The target is the molybdopterin synthase sulfur carrier subunit from the TACK group.

Target sequence: MMKIKVKFFALIRELAGTKEIEIECREGMKISDLLRELTNTLPDKFREYVFEGSEVSKSLIILVNGKGISEMKGLETELKDSDEIALLPPVSGG

Starting nanobody, numbered sequentially along the chain: QVQLVESGGGLVQPGGSLRLSCAASGFTSSIHQVAWFRQAPGKEREGVSWLATRFSIKTYVDSVKDRFTISRHNANNTVYLQMNMLKPEDTAIYYCAASRNPTFYREEEYFDYWGQGTQVTVSS

Folding the sequences together gives this model.
């Protein structure tokens, strides 16, 4: 079992109903798996923001320990024990 | 129906620890969230810690973060609140609550079942 922390910022905090959560999960969980489980548990407005249809919204910013997943394996990035995940809305114009 | 019974409250000195237990019985498979709330004298009841049972999502009110830990033992349908580094401000009646709502919400009105409460007193 791993323990990870997910932090929600700006609008996403309101959609999730909390600013952060702690999750216990199995080894080998990926960002894509995490997002699916969160949208199955958190309010529907959270899912509607995170997904555009069946795909993760391209405007969602996802950091693992401060590093954008685009610099890693994207949605296939594997989570490790004690990882901190941040979900942020896009930074448009600033 | 679901019945919740709290235990483990008591008198403890500042800096001490207590572990509260919430034993659930009845139709416990319908429970998707368990939480601890507390009510200090003269105050409104406030949420302390929440656990979504399906995905093991946990959250805490800021004032108890890093001091309190919520956990679940599935074998006996019991949820625990480990309270460390207790402060006089933690003095309250602590209530266990459970929700049938599969969606994670922290607000008191989403909780369908409540225990009778257990007193925690932190005093020198």
């Amino acid at each position: 079992m791993m323990k990870i922390k997910v932090k929600f910022f700006a609008l996403i905090r309101e959609l999730a109903g909390t600013k952060e959560i702690e999750i216990e999960c199995r080894e080998g969980m990926k960002i894509s798996d995490l997002l699916r489980e969160l949208t199955n548990t958190l309010p529907d407005k959270f899912r509607e923001y995170v997904f555009e249809g069946s795909e993760v919204s391209k405007s969602l910013i996802i950091l693992v320990n401060g590093k954008g997943i685009s610099e890693m394996k994207g949605l296939e990035t594997e989570l490790k024990d004690s990882d901190e995940i941040a979900l942020l809305p896009p930074v448009s114009g600033g | 129906q679901v019945q919740l019974v709290e235990s483990g409250g008591g008198l403890v000195q500042p800096g001490g620890s207590l572990r509260l237990s919430c034993a659930a019985s009845g139709f416990t498979s319908s429970i998707h969230q368990v939480a601890w709330f507390r009510q200090a004298p003269g105050k409104e009841r406030e949420g302390v810690s929440w656990l979504a049972t399906r995905f093991s999502i946990k959250t805490y009110v800021d004032s108890v973060k890093d001091r309190f830990t919520i956990s679940r033992h599935n074998a006996n349908n019991t949820v625990y609140l480990q309270m460390n580094m207790l402060k006089p401000e933690d003095t309250a009646i602590y209530y266990c609550a459970a929700s049938r709502n599969p969606t994670f919400y922290r607000e008191e009105e989403y909780f369908d079942y409540w225990g009778q409460g257990t007193q925690v007193t932190v005093s020198s």

Every structure here is a computer model, and every effect on binding is predicted from those models rather than measured.

What happens when the binder changes phenylalanine 55 to histidine and tyrosine 105 to leucine? Phe55, in CDR2, lies against target Ile23, Met29, Leu34 and Glu37, while Tyr105, in CDR3, rests on target Pro43. The variant ranks far lower than its parent, the best design so far, and is discarded. No reliable complex emerges, and either substitution could be responsible.

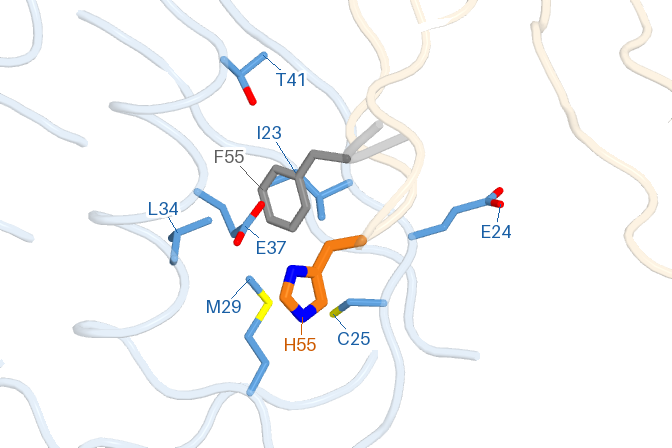
Phenylalanine 55 to histidine near target Ile23, Met29, Leu34 and Glu37, with the old side chain gray, the new one orange and target residues blue. In every panel, a dashed line is a polar contact in that particular model; the description keeps to bonds found in a majority of the models.

How does the binder fare with arginine 54 to leucine and tyrosine 105 to phenylalanine? Arg54, in CDR2, only grazes target Asn40, and Tyr105 contacts target Pro43. Predicted affinity falls sharply, and the parent stays. The binding mode becomes uncertain, which the modest original contacts do not explain.

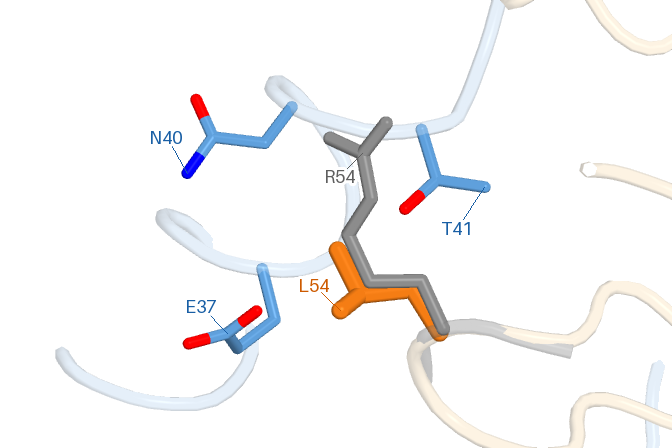
Arginine 54 to leucine, overlaid on the parent's pose near target Glu37, Asn40 and Thr41.

What about isoleucine 57 to valine with lysine 58 to alanine, both in CDR2? Ile57 packs against target Ile21 and Thr41. Lys58 has a backbone hydrogen bond with target Glu22 and a salt bridge to target Glu24. The pair underperforms badly in silico and is dropped. No dependable pose is found, perhaps because hydrophobic bulk and a charge pair are removed together.

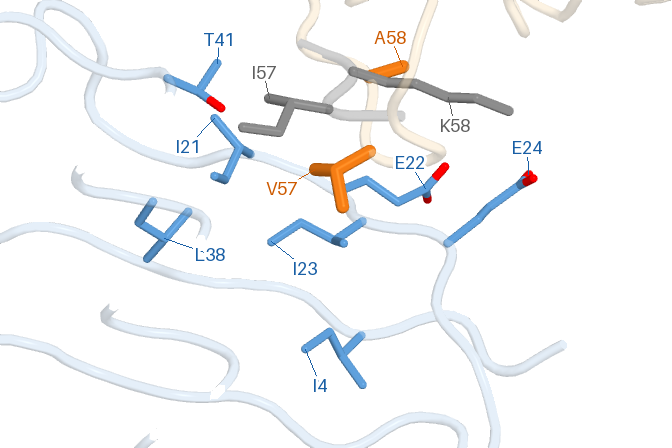
Isoleucine 57 to valine and lysine 58 to alanine, overlaid on the parent's pose near target Ile21, Glu22, Glu24 and Thr41.

What follows from valine 34 to leucine in CDR1 and asparagine 101 to serine in CDR3? Neither binder residue touches the target consistently. This step ranks far lower and is rejected. The model cannot place the binder with confidence. Direct contacts offer no explanation, though either residue might support the shape of the loops.

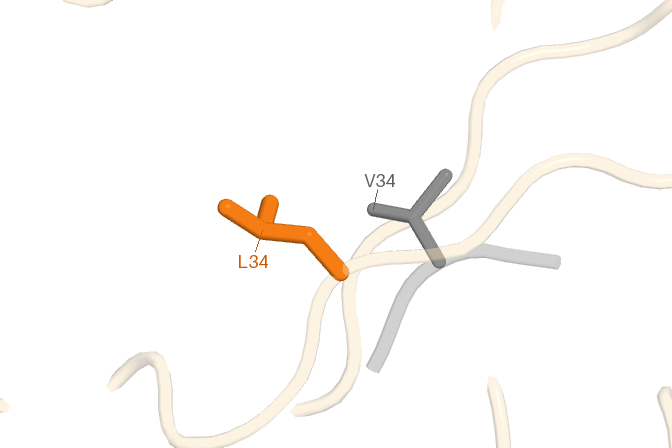
Valine 34 to leucine, with no target residue close enough to draw.

How does CDR3 respond to tyrosine 105 to histidine and arginine 106 to phenylalanine? Tyr105 sits on target Pro43, while Arg106 hydrogen-bonds to the backbone of target Gly17 and leans on target Thr18. Predicted affinity is about level, so the parent is retained. His105 has no stable contact, and Phe106 lies against target Gly17 and Thr18. Ring packing may make up for the lost interactions.

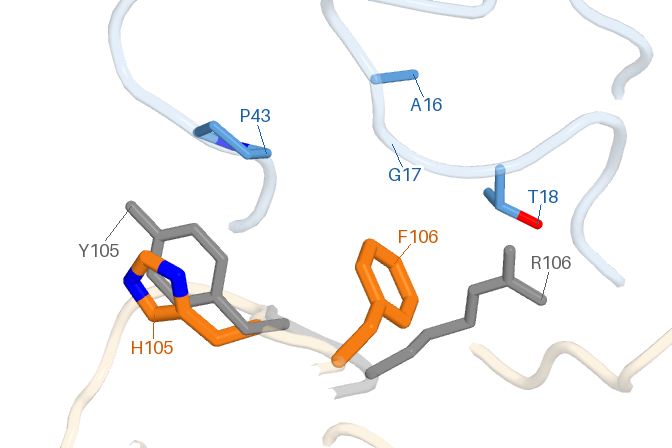
Tyrosine 105 to histidine and arginine 106 to phenylalanine near target Gly17, Thr18 and Pro43.

What comes of phenylalanine 55 to asparagine with phenylalanine 104 to leucine? Phe55 covers the target patch around Ile23 and Met29. Phe104, in CDR3, packs against target Thr41 and Leu42 and shares a backbone hydrogen bond with Thr41. The variant ranks far below the parent and is set aside. It has no convincing pose, so this parent may be unable to spare both rings at once.

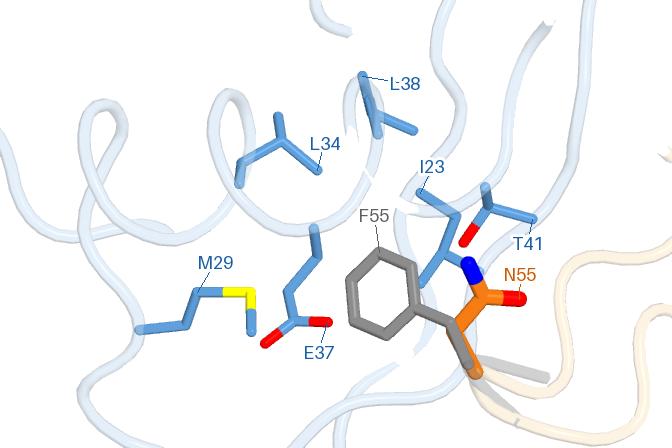
Phenylalanine 55 to asparagine, overlaid on the parent's pose near target Ile23, Met29, Glu37 and Thr41.

What does alanine 52 to leucine do alone? This CDR2 alanine just brushes target Thr41. Predicted affinity falls, and the alanine stays. Leu52 does pack against Thr41, and binder Thr59 and Phe104 reach target Ile21 and Thr18, respectively. However, binder Phe55 loses target Leu34, Phe104 stops packing on Thr41, and binder Arg106 stops packing on Thr18. Leucine may be bulky enough to displace its neighbors.

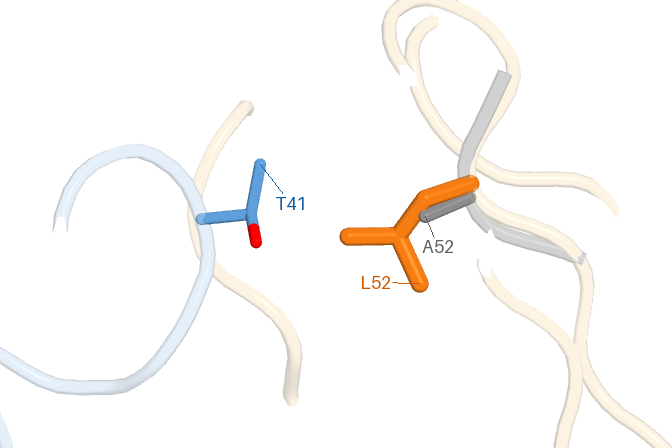
Alanine 52 to leucine beside target Thr41.

And alanine 52 to valine, together with lysine 58 to arginine? Ala52 scarcely reaches target Thr41, and Lys58 pairs with the target's Glu22 backbone and Glu24 side chain. This design outperforms the parent in silico and replaces it. Val52 packs against Thr41, while Arg58 keeps the lysine's interactions and adds packing against Glu24. Binder Phe104 and Arg106 shift as they do with Leu52, but Phe55 holds on to target Leu34. A better fit at either substituted position could account for the gain.

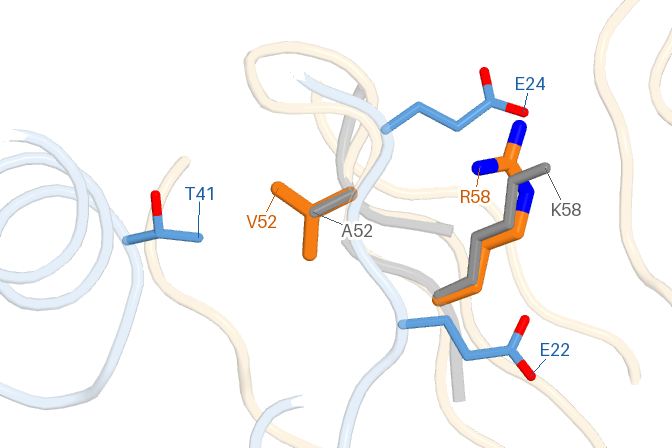
Alanine 52 to valine and lysine 58 to arginine near target Glu22, Glu24 and Thr41.

What is the effect of isoleucine 57 to valine by itself? In the new parent, Ile57 touches target Ile21, Ile23 and Thr41. The variant ranks lower and is not kept. Val57 still meets Ile21 and Thr41 but no longer reaches Ile23, suggesting that isoleucine's extra carbon helps fill this largely hydrophobic spot.

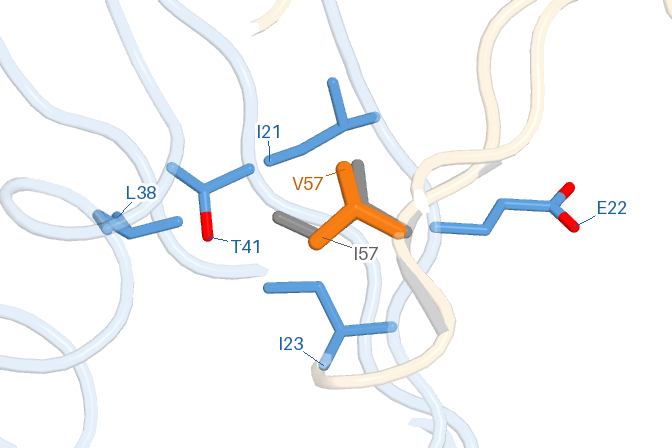
Isoleucine 57 to valine near target Ile21, Ile23 and Thr41.

How does phenylalanine 55 to asparagine fare as a single substitution? The binder's ring contacts target Ile23, Met29, Leu34 and Glu37. Predicted affinity rises, making this the parent. Asn55 hydrogen-bonds to target Glu37 and Thr41, and binder Phe104 and Arg106 regain their packing on target Thr41 and Thr18, respectively. A small amide, able to donate and accept hydrogen bonds, seems to suit the polar face of this target helix. Its earlier poor showing came with Leu104 and before Val52 and Arg58, so context appears to matter.

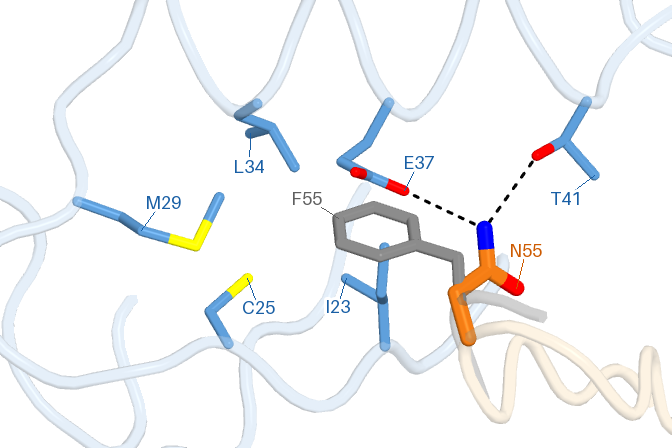
Phenylalanine 55 to asparagine near target Ile23, Met29, Glu37 and Thr41.

What if the binder takes asparagine 55 to aspartate and tyrosine 105 to proline? Asn55 bonds to target Glu37 and Thr41, and Tyr105 rests on target Pro43. The result is a steep fall in predicted affinity, and both are rejected. No trustworthy pose remains. Aspartate could be repelled by Glu37, and proline could distort CDR3.

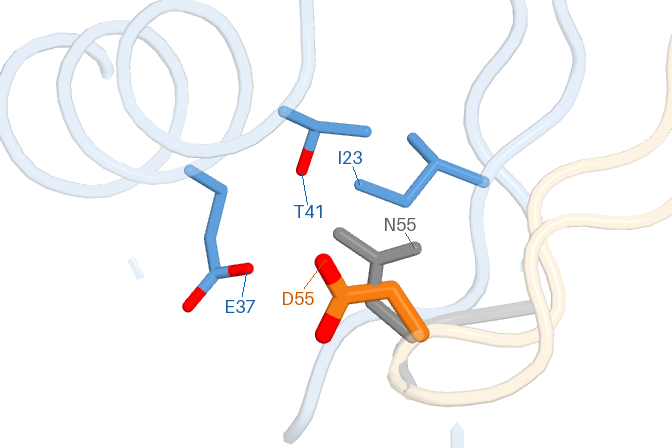
Asparagine 55 to aspartate, overlaid on the parent's pose near target Ile23, Glu37 and Thr41.

Where do asparagine 55 to leucine and arginine 58 to glutamate lead? Asn55 bonds to the target helix, while Arg58 holds the target's Glu22 backbone and forms a salt bridge with its Glu24. The variant ranks far lower, leaving the parent in place. Leu55 packs against target Ile23 and Glu37 and makes a backbone bond with Glu24, but the helix hydrogen bonds vanish. Glu58 keeps its backbone bond and pairs with target Lys3, yet sits near the negative Glu22. Binder Thr103 and Phe104 also lose packing on target Pro43 and Thr41, respectively. Both lost bonds and charge repulsion may contribute.

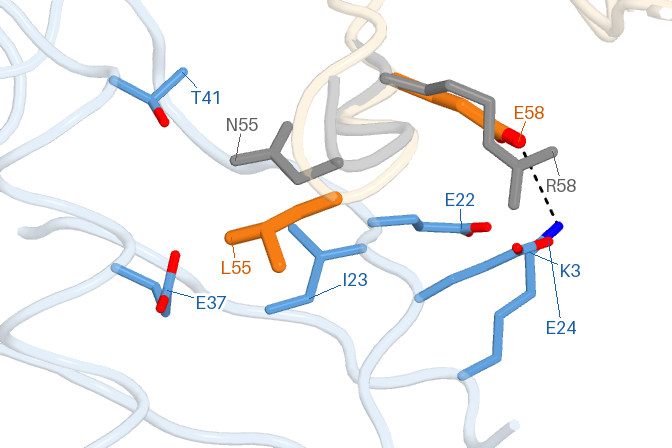
Asparagine 55 to leucine and arginine 58 to glutamate near target Lys3, Glu22, Glu24 and Glu37.

What results from serine 56 to tyrosine with phenylalanine 104 to leucine? Ser56, in CDR2, touches target Glu24. Phe104 contacts target Thr18, Thr41 and Leu42, with a backbone bond to Thr41. The pair ranks higher and is carried forward. Tyr56 lies against Glu24, while Leu104 retains the backbone bond and the packing on Leu42. Binder Arg58 moves its salt bridge from target Glu24 to Glu22, and binder Thr59 loses target Ile21. These contacts do not clearly explain the gain or credit either substitution.

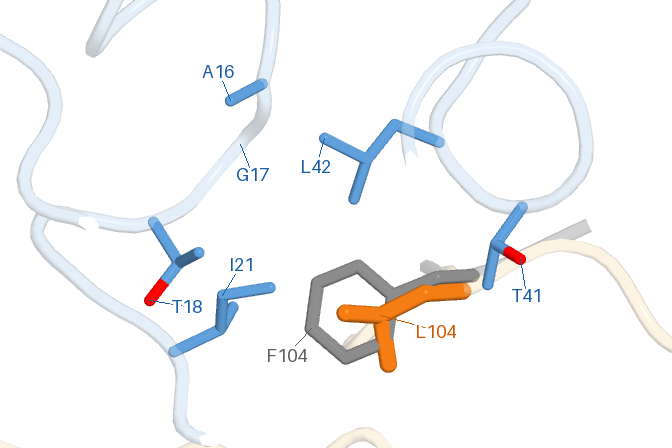
Phenylalanine 104 to leucine near target Thr18, Thr41 and Leu42.

What happens on reverting asparagine 55 to phenylalanine and arginine 58 to lysine? Asn55 now touches target Ile23 as well as bonding to Glu37 and Thr41. Arg58 engages target Glu22 by backbone and side chain, close to the positive target Lys3. The reversion underperforms by a wide margin in silico and is discarded. Phe55 packs only against Glu37, Lys58 switches the salt bridge to target Glu24, and binder Arg54 loses a hydrogen bond to Thr41. Losing the polar network on the helix is a plausible cause.

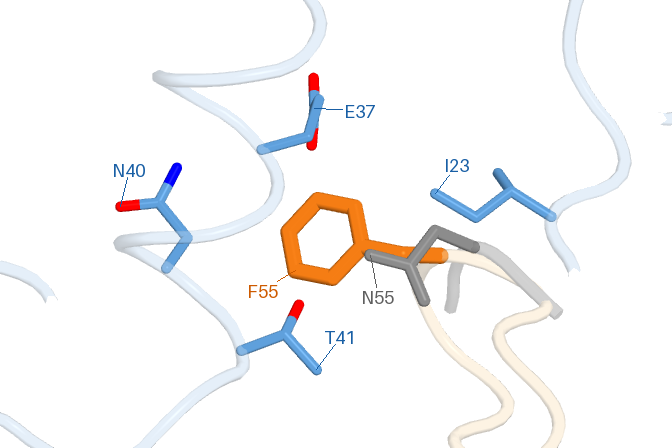
Asparagine 55 to phenylalanine near target Ile23, Glu37 and Thr41.

How do arginine 54 to tyrosine and tyrosine 105 to threonine compare with the parent? Here Arg54 has a salt bridge to target Glu37 and a hydrogen bond to target Thr41, and Tyr105 covers target Pro43. Predicted affinity falls a long way, so neither is adopted. The complex is no longer modeled reliably. Tyrosine cannot replace the salt bridge, and threonine may be too short to cover the proline.

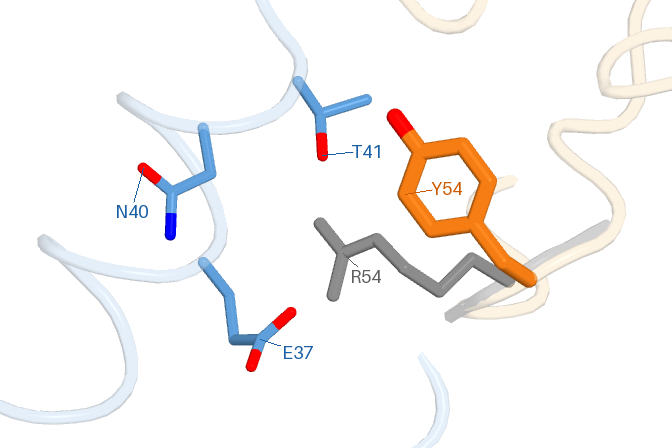
Arginine 54 to tyrosine, overlaid on the parent's pose near target Glu37, Asn40 and Thr41.

What about arginine 54 to lysine with asparagine 55 to lysine? Both original binder residues engage target Glu37 and Thr41. This step ranks lower, and the parent stands. Lys54 makes no lasting contact and Lys55 merely skims the surface, although binder Thr59 and Thr103 gain packing on target Ile21 and Leu42, respectively. Positive charge alone seems insufficient near Glu37, where hydrogen-bond geometry probably matters too.

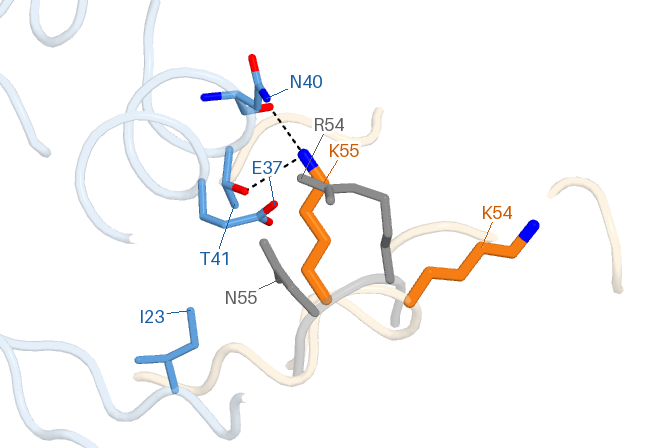
Arginine 54 to lysine and asparagine 55 to lysine near target Glu37, Asn40 and Thr41.

How does asparagine 55 to tryptophan turn out? Asn55 contacts target Ile23 and bonds to target Glu37 and Thr41. The variant underperforms in silico and is dropped. Trp55 spreads over target Ile23, Cys25, Met29 and Glu37, bonding to Glu37 and the Glu24 backbone, and binder Arg58 regains its salt bridge to Glu24. Yet neither Trp55 nor binder Arg54 bonds to Thr41, and the wider packing apparently fails to compensate.

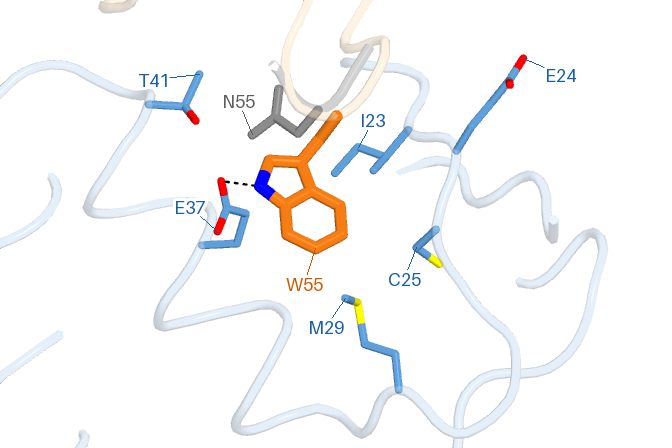
Asparagine 55 to tryptophan near target Ile23, Cys25, Met29, Glu37 and Thr41.

What does isoleucine 57 to arginine bring? The binder's Ile57 nestles among target Ile21, Ile23 and Thr41. Predicted affinity falls heavily, and isoleucine is retained. No credible pose is found, probably because a long, charged side chain fits poorly among these nonpolar groups.

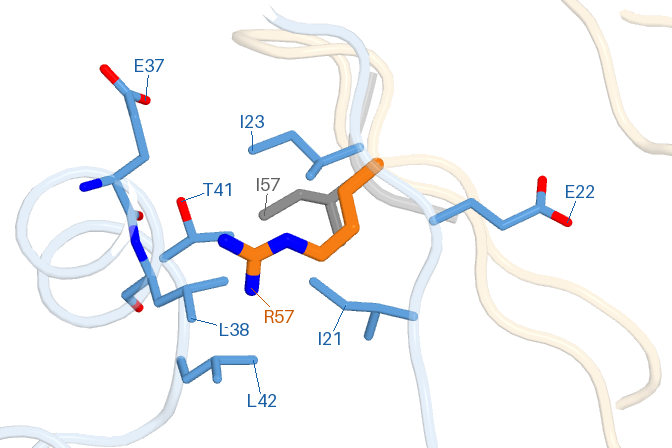
Isoleucine 57 to arginine, overlaid on the parent's pose near target Ile21, Ile23 and Thr41.

What changes with tyrosine 56 to valine and proline 102 to threonine? Tyr56 lies on target Glu24, and Pro102, in CDR3, lightly touches target Thr41. The variant ranks about the same, and the parent is kept. Val56 still packs against Glu24, and Thr102 grazes target Asn40 and Thr41. Binder Arg58 recovers the Glu24 salt bridge and moves away from target Lys3. Neither tyrosine nor proline seems essential here.

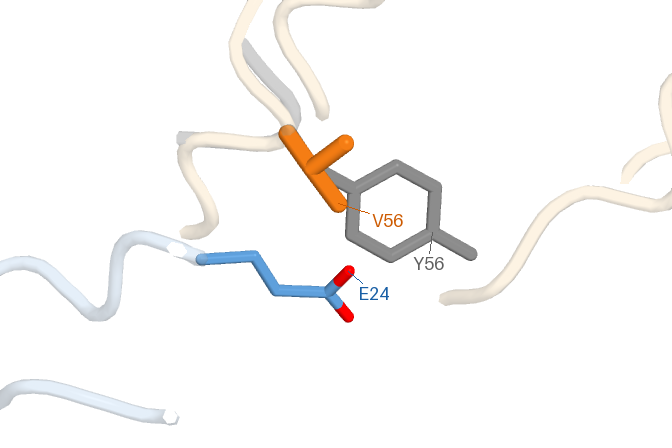
Tyrosine 56 to valine beside target Glu24.

The best design carries Val52, Asn55, Tyr56, Arg58 and Leu104. It ranks far higher than the starting nanobody, with a confidently predicted interface.

Final sequence: QVQLVESGGGLVQPGGSLRLSCAASGFTSSIHQVAWFRQAPGKEREGVSWLVTRNYIRTYVDSVKDRFTISRHNANNTVYLQMNMLKPEDTAIYYCAASRNPTLYREEEYFDYWGQGTQVTVSS

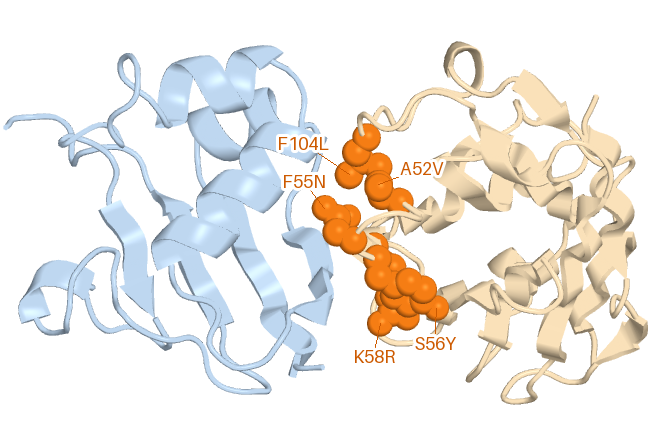
The final complex, with the target pale blue, the binder pale orange and side chains that differ from the start as orange spheres.

The predictions favor a binder whose CDR2 spans the target's strand from Glu20 to Glu24 and the helix bearing Glu37 and Thr41. Against the helix, they favor arginine at binder position 54 and asparagine at 55 for polar bonding, with a compact valine at 52. Position 57 is best served by isoleucine, which reaches both target Ile21 and Ile23. Position 58 suits a positive side chain near target Glu22 and Glu24, while 56 appears more permissive.

In CDR3, the favored design has a hydrophobic residue at 104 against target Leu42, with its backbone bonded to Thr41. Binder Tyr105 and Arg106 meet target Pro43 and Thr18, though a histidine and phenylalanine pair does about as well. Binder Thr59 bonds to target Thr18 and the Glu20 backbone, and framework Asp62 and Lys65 pair with target Lys19 and Glu20, but these positions are untested.

The predictions discourage leucine at binder position 52, a shorter or charged residue at 57, and large side chains in place of Asn55. On evidence from paired substitutions only, they also argue against replacing Arg54 or putting acidic residues at 55 or 58.